# Shaping a nanobody against precorrin-2 dehydrogenase

A proline sits between an aspartate and an arginine on a loop of archaeal precorrin-2 dehydrogenase, offering a small nonpolar surface flanked by opposite charges. That loop, a nearby helix and a strand make up most of the site this nanobody addresses. Every structure and binding effect here is a computed prediction, not a measurement, and may be mistaken.

Target sequence: MLPLFVELGGKRAAVFGAGPVGVRKANYLVQEAEVAAIALDFAEGLDPRVRRVMADARQSMDVWMEWADLVVAATDDIELNALLAAEASKRGRPFNRADAPSTFLIPSVVSREGYTVAISTLGRSPAMSRFLRLKLESDLDGRYDLMVRLQEELRDAARGTMSSQGERERYLRSILEDREVWELLEDDYGRARELALSRMVG

Starting nanobody: EVKLVESGGGLVQPGGSLRLSCAASGSVSNIYGMGWYRQTPGKQRDLVADININRKIRYGDSVKGRFTISRDNTKNTVYLQMNSLKPEDTAVYYCYGNEQQGPVYWGQGTQVTVSS

Predicted structure:
Amino acid sequence: MLPLFVELGGKRAAVFGAGPVGVRKANYLVQEAEVAAIALDFAEGLDPRVRRVMADARQSMDVWMEWADLVVAATDDIELNALLAAEASKRGRPFNRADAPSTFLIPSVVSREGYTVAISTLGRSPAMSRFLRLKLESDLDGRYDLMVRLQEELRDAARGTMSSQGERERYLRSILEDREVWELLEDDYGRARELALSRMVG
Amino acid sequence: EVKLVESGGGLVQPGGSLRLSCAASGSVSNIYGMGWYRQTPGKQRDLVADININRKIRYGDSVKGRFTISRDNTKNTVYLQMNSLKPEDTAVYYCYGNEQQGPVYWGQGTQVTVSS
Repeated sequence: MLPLFVELGGKRAAVFGAGPVGVRKANYLVQEAEVAAIALDFAEGLDPRVRRVMADARQSMDVWMEWADLVVAATDDIELNALLAAEASKRGRPFNRADAPSTFLIPSVVSREGYTVAISTLGRSPAMSRFLRLKLESDLDGRYDLMVRLQEELRDAARGTMSSQGERERYLRSILEDREVWELLEDDYGRARELALSRMVG
Repeated sequence: EVKLVESGGGLVQPGGSLRLSCAASGSVSNIYGMGWYRQTPGKQRDLVADININRKIRYGDSVKGRFTISRDNTKNTVYLQMNSLKPEDTAVYYCYGNEQQGPVYWGQGTQVTVSS
């Protein structure tokens, strides 16, 4: 299984089941996709952007699988989840299933303004995935977003003063290794930027 | 667990302005989207505006062009600038936050009243 970042804008996801697991997966997908959650009951915390479809999954699955680009089988019924996965597979729909192998996985993520880190143990240890996420959330403080922003600005400036791609790449990397620049980022971004620009020999 | 605290509501005349703010505290590292819903008595909560961590914005149709949402990721705070207010904007405004892979959270609400 290869990690990919994919655009879900314009895509449709059918989430069968709306217990705590179904709610978490629907809430994640609805950030970019159009999501319908199909269930007889809905747990608290479901995102208001998720379309609530109060229906029996067995009776309605054909309709929603025809509508969907992605399928999530998140009911508390193992046999129903297997049926949902089989029907999705017949239609060539990617499916996610909590209780057995899936054709796509929803990773643990650290999302920031300027970057995203996706973490998966490929189902081997959900506890390790959570542990790694929390560790990275702690280690990747606010300076990392600021450095992404600074690197974009410096890249633009370097294109105006350095003709060689190799020189620009070495310069940008040198700023990532510059302790003084890192220490200024949160306290005085403007001064961090001035310092970084002063190291450009162009 | 995330706690959301709204401020800035009140009474204003038609055509006036208000600025709402909402600060998130607690386990804020998982907050992805923040925004505002509003509710009048006997009706469901309607989207006013939301903004995710990468600043993608959505507005409800009735407020486009009059309201502006913004976000300070360093303070985990979302702001709603409400201009050209109408009596129809009278409602309880709820701050809203979502976790990327978890539940949504609601504030306690702040009353906005637009009347002469």

Residues are numbered sequentially along each chain, not by an antibody scheme. Initially, the binder's framework residues Tyr37 and Trp106 rest on that proline, target Pro48. CDR3 reaches across loop, helix and strand, while binder Arg55 in CDR2 forms a salt bridge with target Glu113. Each round makes substitutions in the best nanobody so far, the incumbent.

## Round 1: Gly33Thr + Ile53Gln

Gly33Thr + Ile53Gln scores above the starting design and becomes the incumbent. In CDR1, glycine has no lasting contact, whereas threonine hydrogen-bonds to target Gln31. In CDR2, glutamine keeps isoleucine's packing against target Arg112 but gives up Ser111. Binder Asn98 also gains hydrogen bonds to target Asp47 and the Asn27 backbone. The richer polar network may explain the gain, though neither substitution is tested alone.

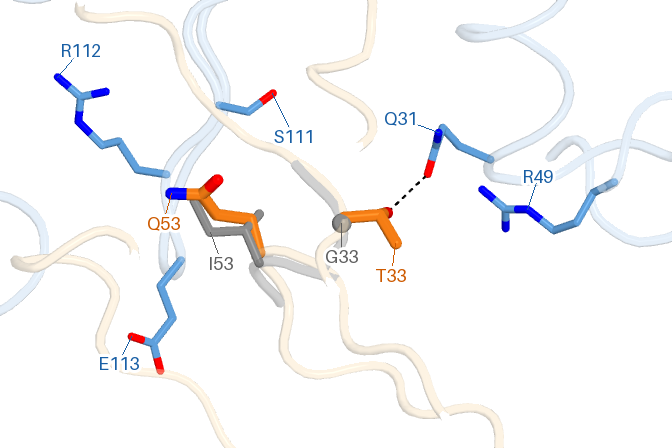
Gly33Thr + Ile53Gln, with old side chains in gray, new ones in orange, and target Gln31, Arg49, Ser111, Arg112 and Glu113 in blue. Throughout, dashed lines are the polar contacts of just the one model drawn; some don't hold up in repeat predictions, and the text doesn't count them.

## Round 2: Tyr32Pro

Predicted affinity falls with Tyr32Pro, so tyrosine stays. Its ring extends from CDR1 to both Gln31 on the target's helix and Ser111 on its strand. Proline reaches only Ser111, and is probably too compact to span the gap.

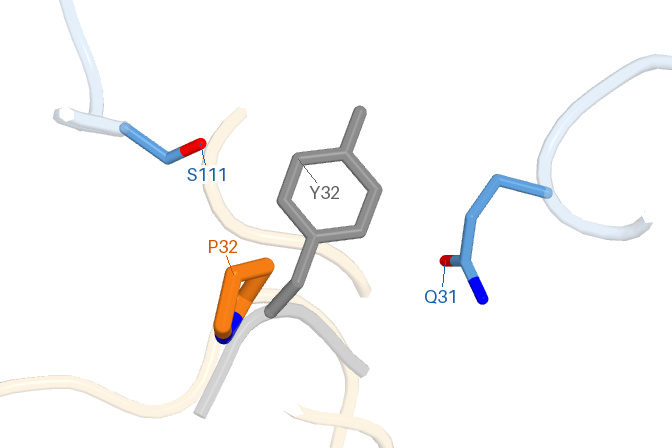
Tyr32Pro beside target Gln31 and Ser111.

## Round 3: Pro103Tyr + Val104Ser

Pro103Tyr + Val104Ser comes out far behind in the prediction and is dropped. In the incumbent's CDR3, Pro103 lies against target Gly45, while Val104 bonds backbone to backbone with that glycine and touches target Leu46 and Asp47. The variant cannot be placed reliably on the target, and this round alone cannot separate the two substitutions.

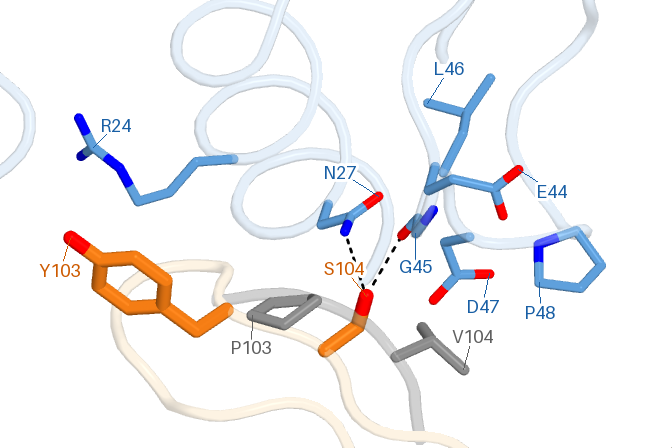
Pro103Tyr + Val104Ser with target Arg24, Asn27 and the stretch from Glu44 to Pro48.

## Round 4: Thr33Asn

Thr33Asn is inferior by the score, and threonine remains. Either side chain hydrogen-bonds to target Gln31. With asparagine, however, binder Asn98 loses its bonds to target Asn27 and Gln31, and binder Gln100 loses a backbone bond to target Tyr28. The longer amide may disturb the way CDR3 meets the same helix.

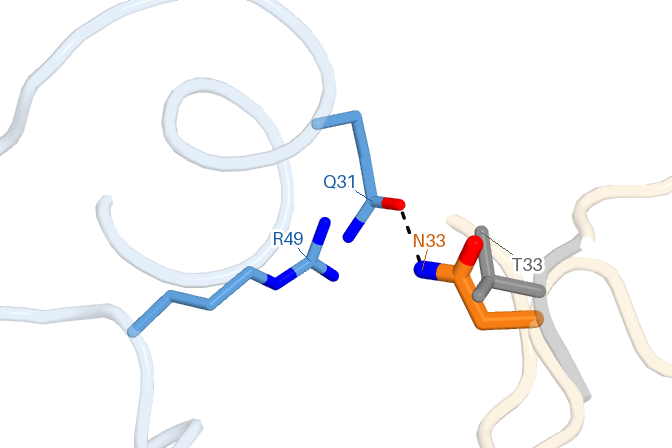
Thr33Asn near target Gln31 and Arg49.

## Round 5: Val104Asn

With Val104Asn, the nanobody is far less likely to bind, by the model, and the incumbent stands. Valine nestles against target Leu46 and Asp47 and holds Gly45 through its backbone, while the asparagine variant has no dependable modelled arrangement. Together with the serine variant, this suggests that a polar side chain suits the spot poorly.

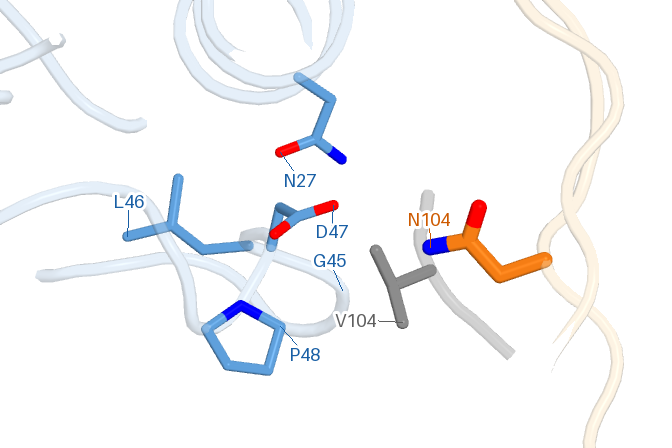
Val104Asn with target Asn27, Gly45, Leu46, Asp47 and Pro48.

## Round 6: Val104Leu

Val104Leu scores below the incumbent and is set aside. Leucine still touches target Asp47 but loses Leu46 and the backbone bond to Gly45. CDR3 also loses backbone bonds to target Asn27 and Tyr28, although a salt bridge appears between binder Asp50 and target Arg49. Being nonpolar seems insufficient here: valine's compact shape probably matters too.

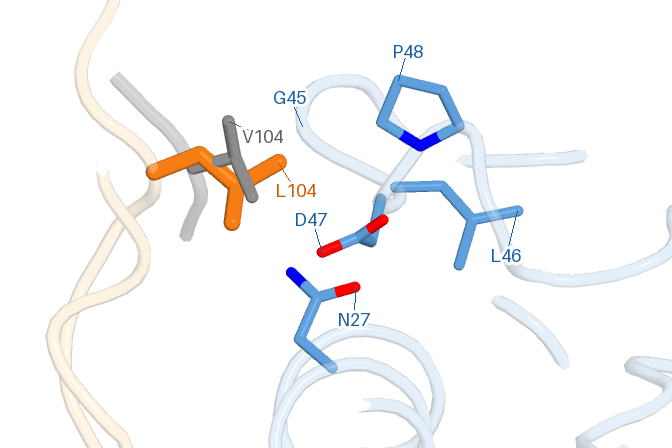
Val104Leu alongside target Asn27 and the loop from Gly45 to Pro48.

## Round 7: Pro103Tyr

On its own, Pro103Tyr comes out ahead in the prediction and is carried forward. Where proline meets target Gly45, tyrosine lies against target Arg24, whose flat, charged group is a natural partner for an aromatic ring. Binder Ser29 and Gln53 gain hydrogen bonds to target Arg112, and binder Tyr32 gains one to target Glu32 while leaving Ser111. Binder Gln100 lets go of target Tyr28. The result points to Val104Ser as the liability in round 3.

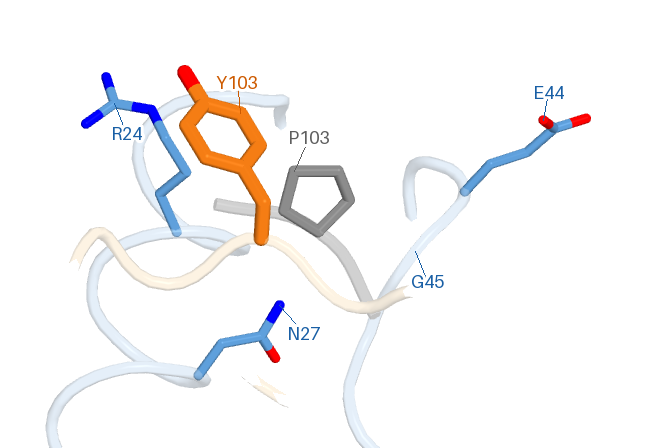
Pro103Tyr among target Arg24, Asn27, Glu44 and Gly45.

## Round 8: Asn54Ala

Asn54Ala leaves predicted affinity about level and is not adopted. This CDR2 asparagine only grazes target Glu113, and alanine makes no persistent contact. Binder Gln100 loses a bond to the target's Ser111 backbone at no evident cost. The asparagine appears to contribute little.

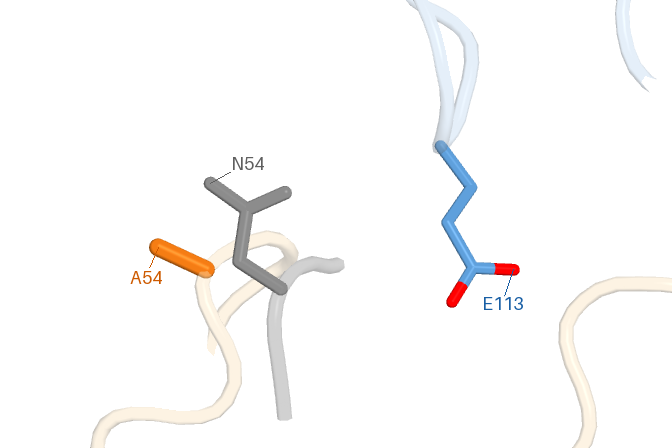
Asn54Ala next to target Glu113.

## Round 9: Tyr32Phe + Gly102Ala

Predicted affinity falls sharply with Tyr32Phe + Gly102Ala, and neither is kept. Phenylalanine still rests on target Gln31 but lacks the hydroxyl that bonds to Glu32. In CDR3, alanine preserves glycine's backbone bond to target Asn27 and adds contact with Arg24. Elsewhere, binder Ser29 loses its bonds to target Arg112 and Glu137, and binder Gln53 its bond to Arg112. The missing hydroxyl, a less flexible CDR3, or both could be responsible.

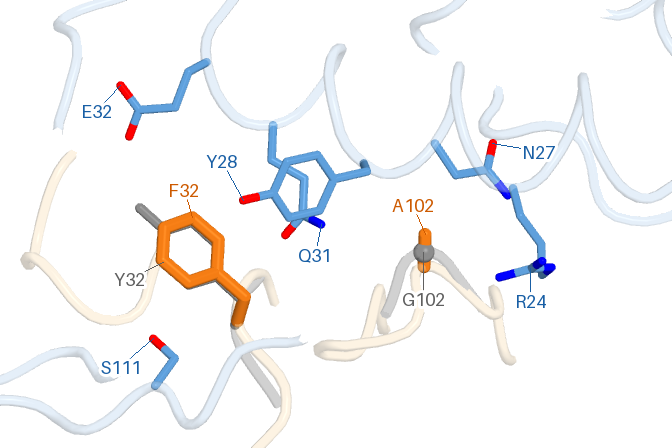
Tyr32Phe + Gly102Ala with target Arg24, Asn27, Tyr28, Gln31, Glu32 and Ser111.

## Round 10: Thr33Pro + Asn98Lys

Thr33Pro + Asn98Lys is far inferior by the score and is discarded. In the incumbent, both positions hydrogen-bond to target Gln31, and Asn98 in CDR3 also links target Asn27 and Asp47. The variant yields no trustworthy placement. Proline cannot donate a hydrogen bond and lysine may be too long, but their effects cannot be separated.

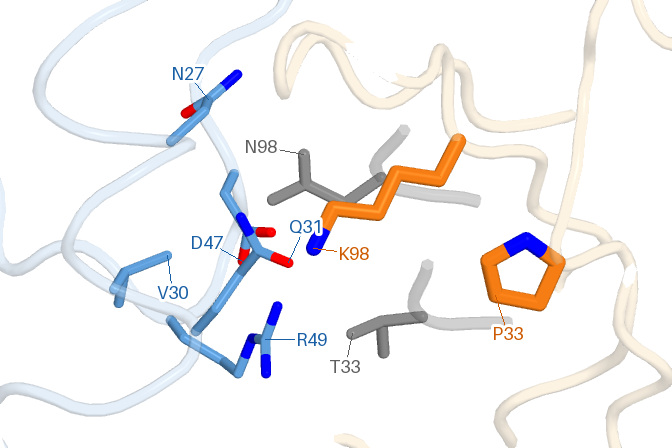
Thr33Pro + Asn98Lys facing target Asn27, Val30, Gln31, Asp47 and Arg49.

## Round 11: Asn54Tyr

Predicted affinity rises with Asn54Tyr, giving a new incumbent. Asparagine skims target Glu113, and tyrosine only brushes target Glu32, Ser111 and Thr116, so direct contacts explain little. The benefit may come through CDR1, where the backbones of binder Val28 and Asn30 gain bonds to target Arg112 and Ser111, respectively, and binder Thr33 settles against target Arg49. In exchange, binder Gln53 releases target Arg112 and Glu113.

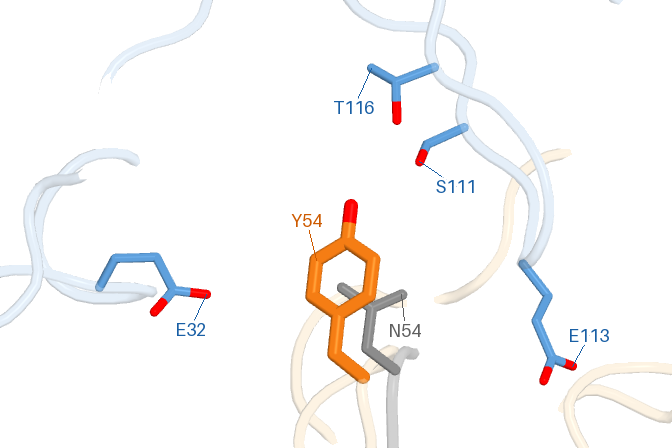
Asn54Tyr with target Glu32, Ser111, Glu113 and Thr116.

## Round 12: Val28Ile + Asn98Thr

Val28Ile + Asn98Thr scores far below the incumbent, which stays. In CDR1, valine touches target Glu137 and bonds through its backbone to Arg112, but isoleucine holds neither. At position 98, threonine trades asparagine's hydrogen bonds for glancing contact with target Gln31, Asp47 and Arg49. Both positions lose their hold, so either could drive the drop.

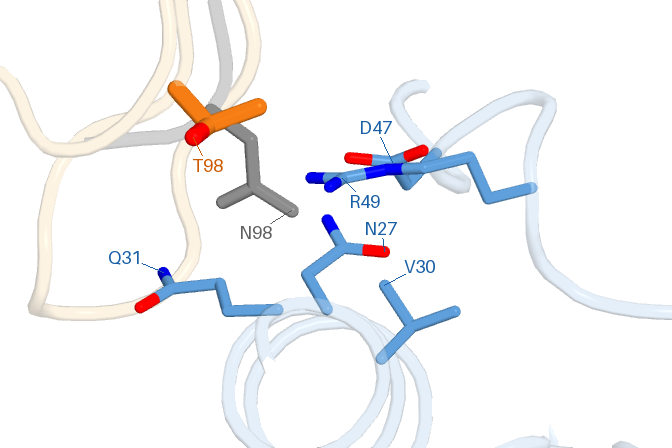
Asn98Thr amid target Asn27, Val30, Gln31, Asp47 and Arg49.

## Round 13: Tyr96His

Tyr96His makes binding less likely, by the model, and is not retained. At the base of CDR3, tyrosine hydrogen-bonds to target Asp47 and Arg49 while lying against Asp47 and Pro48. Histidine keeps only the Asp47 bond. Its smaller ring presumably cannot cover the proline and reach both charged neighbours.

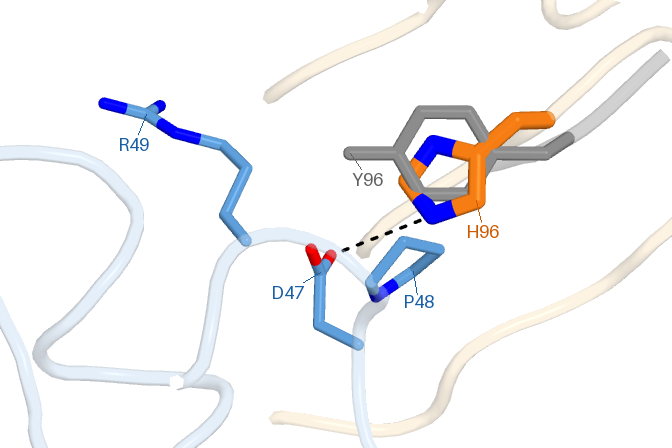
Tyr96His beside target Asp47, Pro48 and Arg49.

## Round 14: Asn98Leu

Asn98Leu lands far behind in the prediction, so asparagine stays. Leucine is similar in size and still touches target Gln31, but the hydrogen bonds to target Asn27, Gln31 and Asp47 vanish. CDR1 also loses backbone bonds to target Ser111 and Arg112. This substitution isolates position 98 and suggests that a short amide is what ties the target's helix and loop to the binder here.

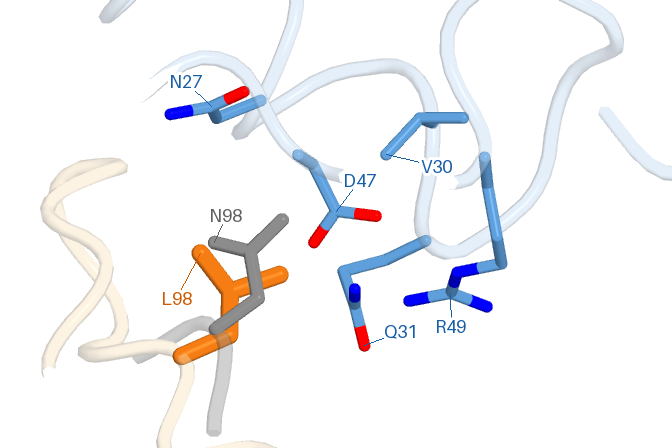
Asn98Leu with target Asn27, Val30, Gln31, Asp47 and Arg49.

## Round 15: Arg58Asn

Arg58Asn scores about even with the incumbent, which is retained. The CDR2 arginine presses against target Arg49 despite their shared positive charge, while asparagine has no stable contact. Relief from repulsion may offset the lost packing, which includes binder Tyr96's contact with target Pro48.

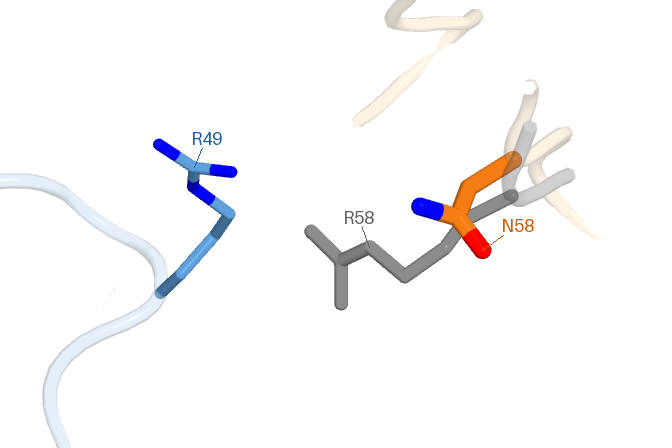
Arg58Asn near target Arg49.

## The final design

The best design carries Gly33Thr + Ile53Gln + Asn54Tyr + Pro103Tyr. It scores far above the start, and its interface is predicted with confidence.

Final nanobody: EVKLVESGGGLVQPGGSLRLSCAASGSVSNIYTMGWYRQTPGKQRDLVADINQYRKIRYGDSVKGRFTISRDNTKNTVYLQMNSLKPEDTAVYYCYGNEQQGYVYWGQGTQVTVSS

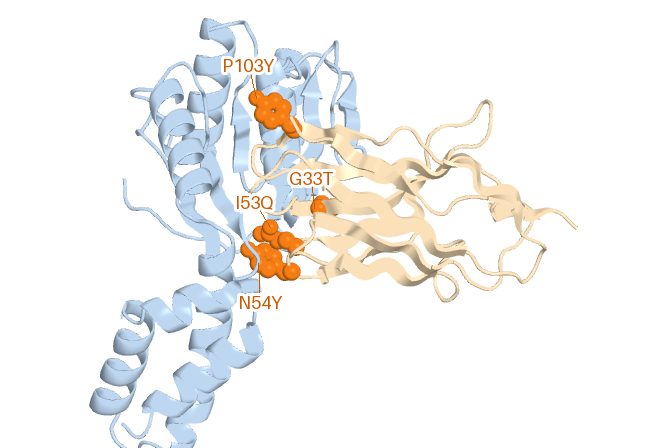
The whole final complex, with the target in pale blue, the binder in pale orange, and side chains that differ from the start as orange spheres.

## What this target wants from a binder

The predictions favor a closely fitted polar center around target Gln31. Binder Asn98 connects that glutamine with target Asn27 and Asp47, and the small hydroxyl side chain of binder Thr33 connects it with target Arg49.

Around this center they favor tyrosines: at binder position 96 over the target's Pro48 loop, at 32 against target Gln31 and Glu32, and at 103 against target Arg24. Tyrosine at 54 also helps, perhaps indirectly. Binder position 104 does best with compact, nonpolar valine. CDR1 backbone bonds along target Ser111 to Glu113 extend the interface, as do binder Tyr37, Trp106 and Arg55, though these side chains go untested.

The predictions argue against leucine at binder position 98, asparagine at 33, proline at 32, histidine at 96, and polar or bulkier residues at 104. Lysine or threonine at 98, phenylalanine at 32 and alanine at 102 are suspect, but appear only in paired substitutions. Replacing the like charge at 58 with asparagine brings no predicted gain.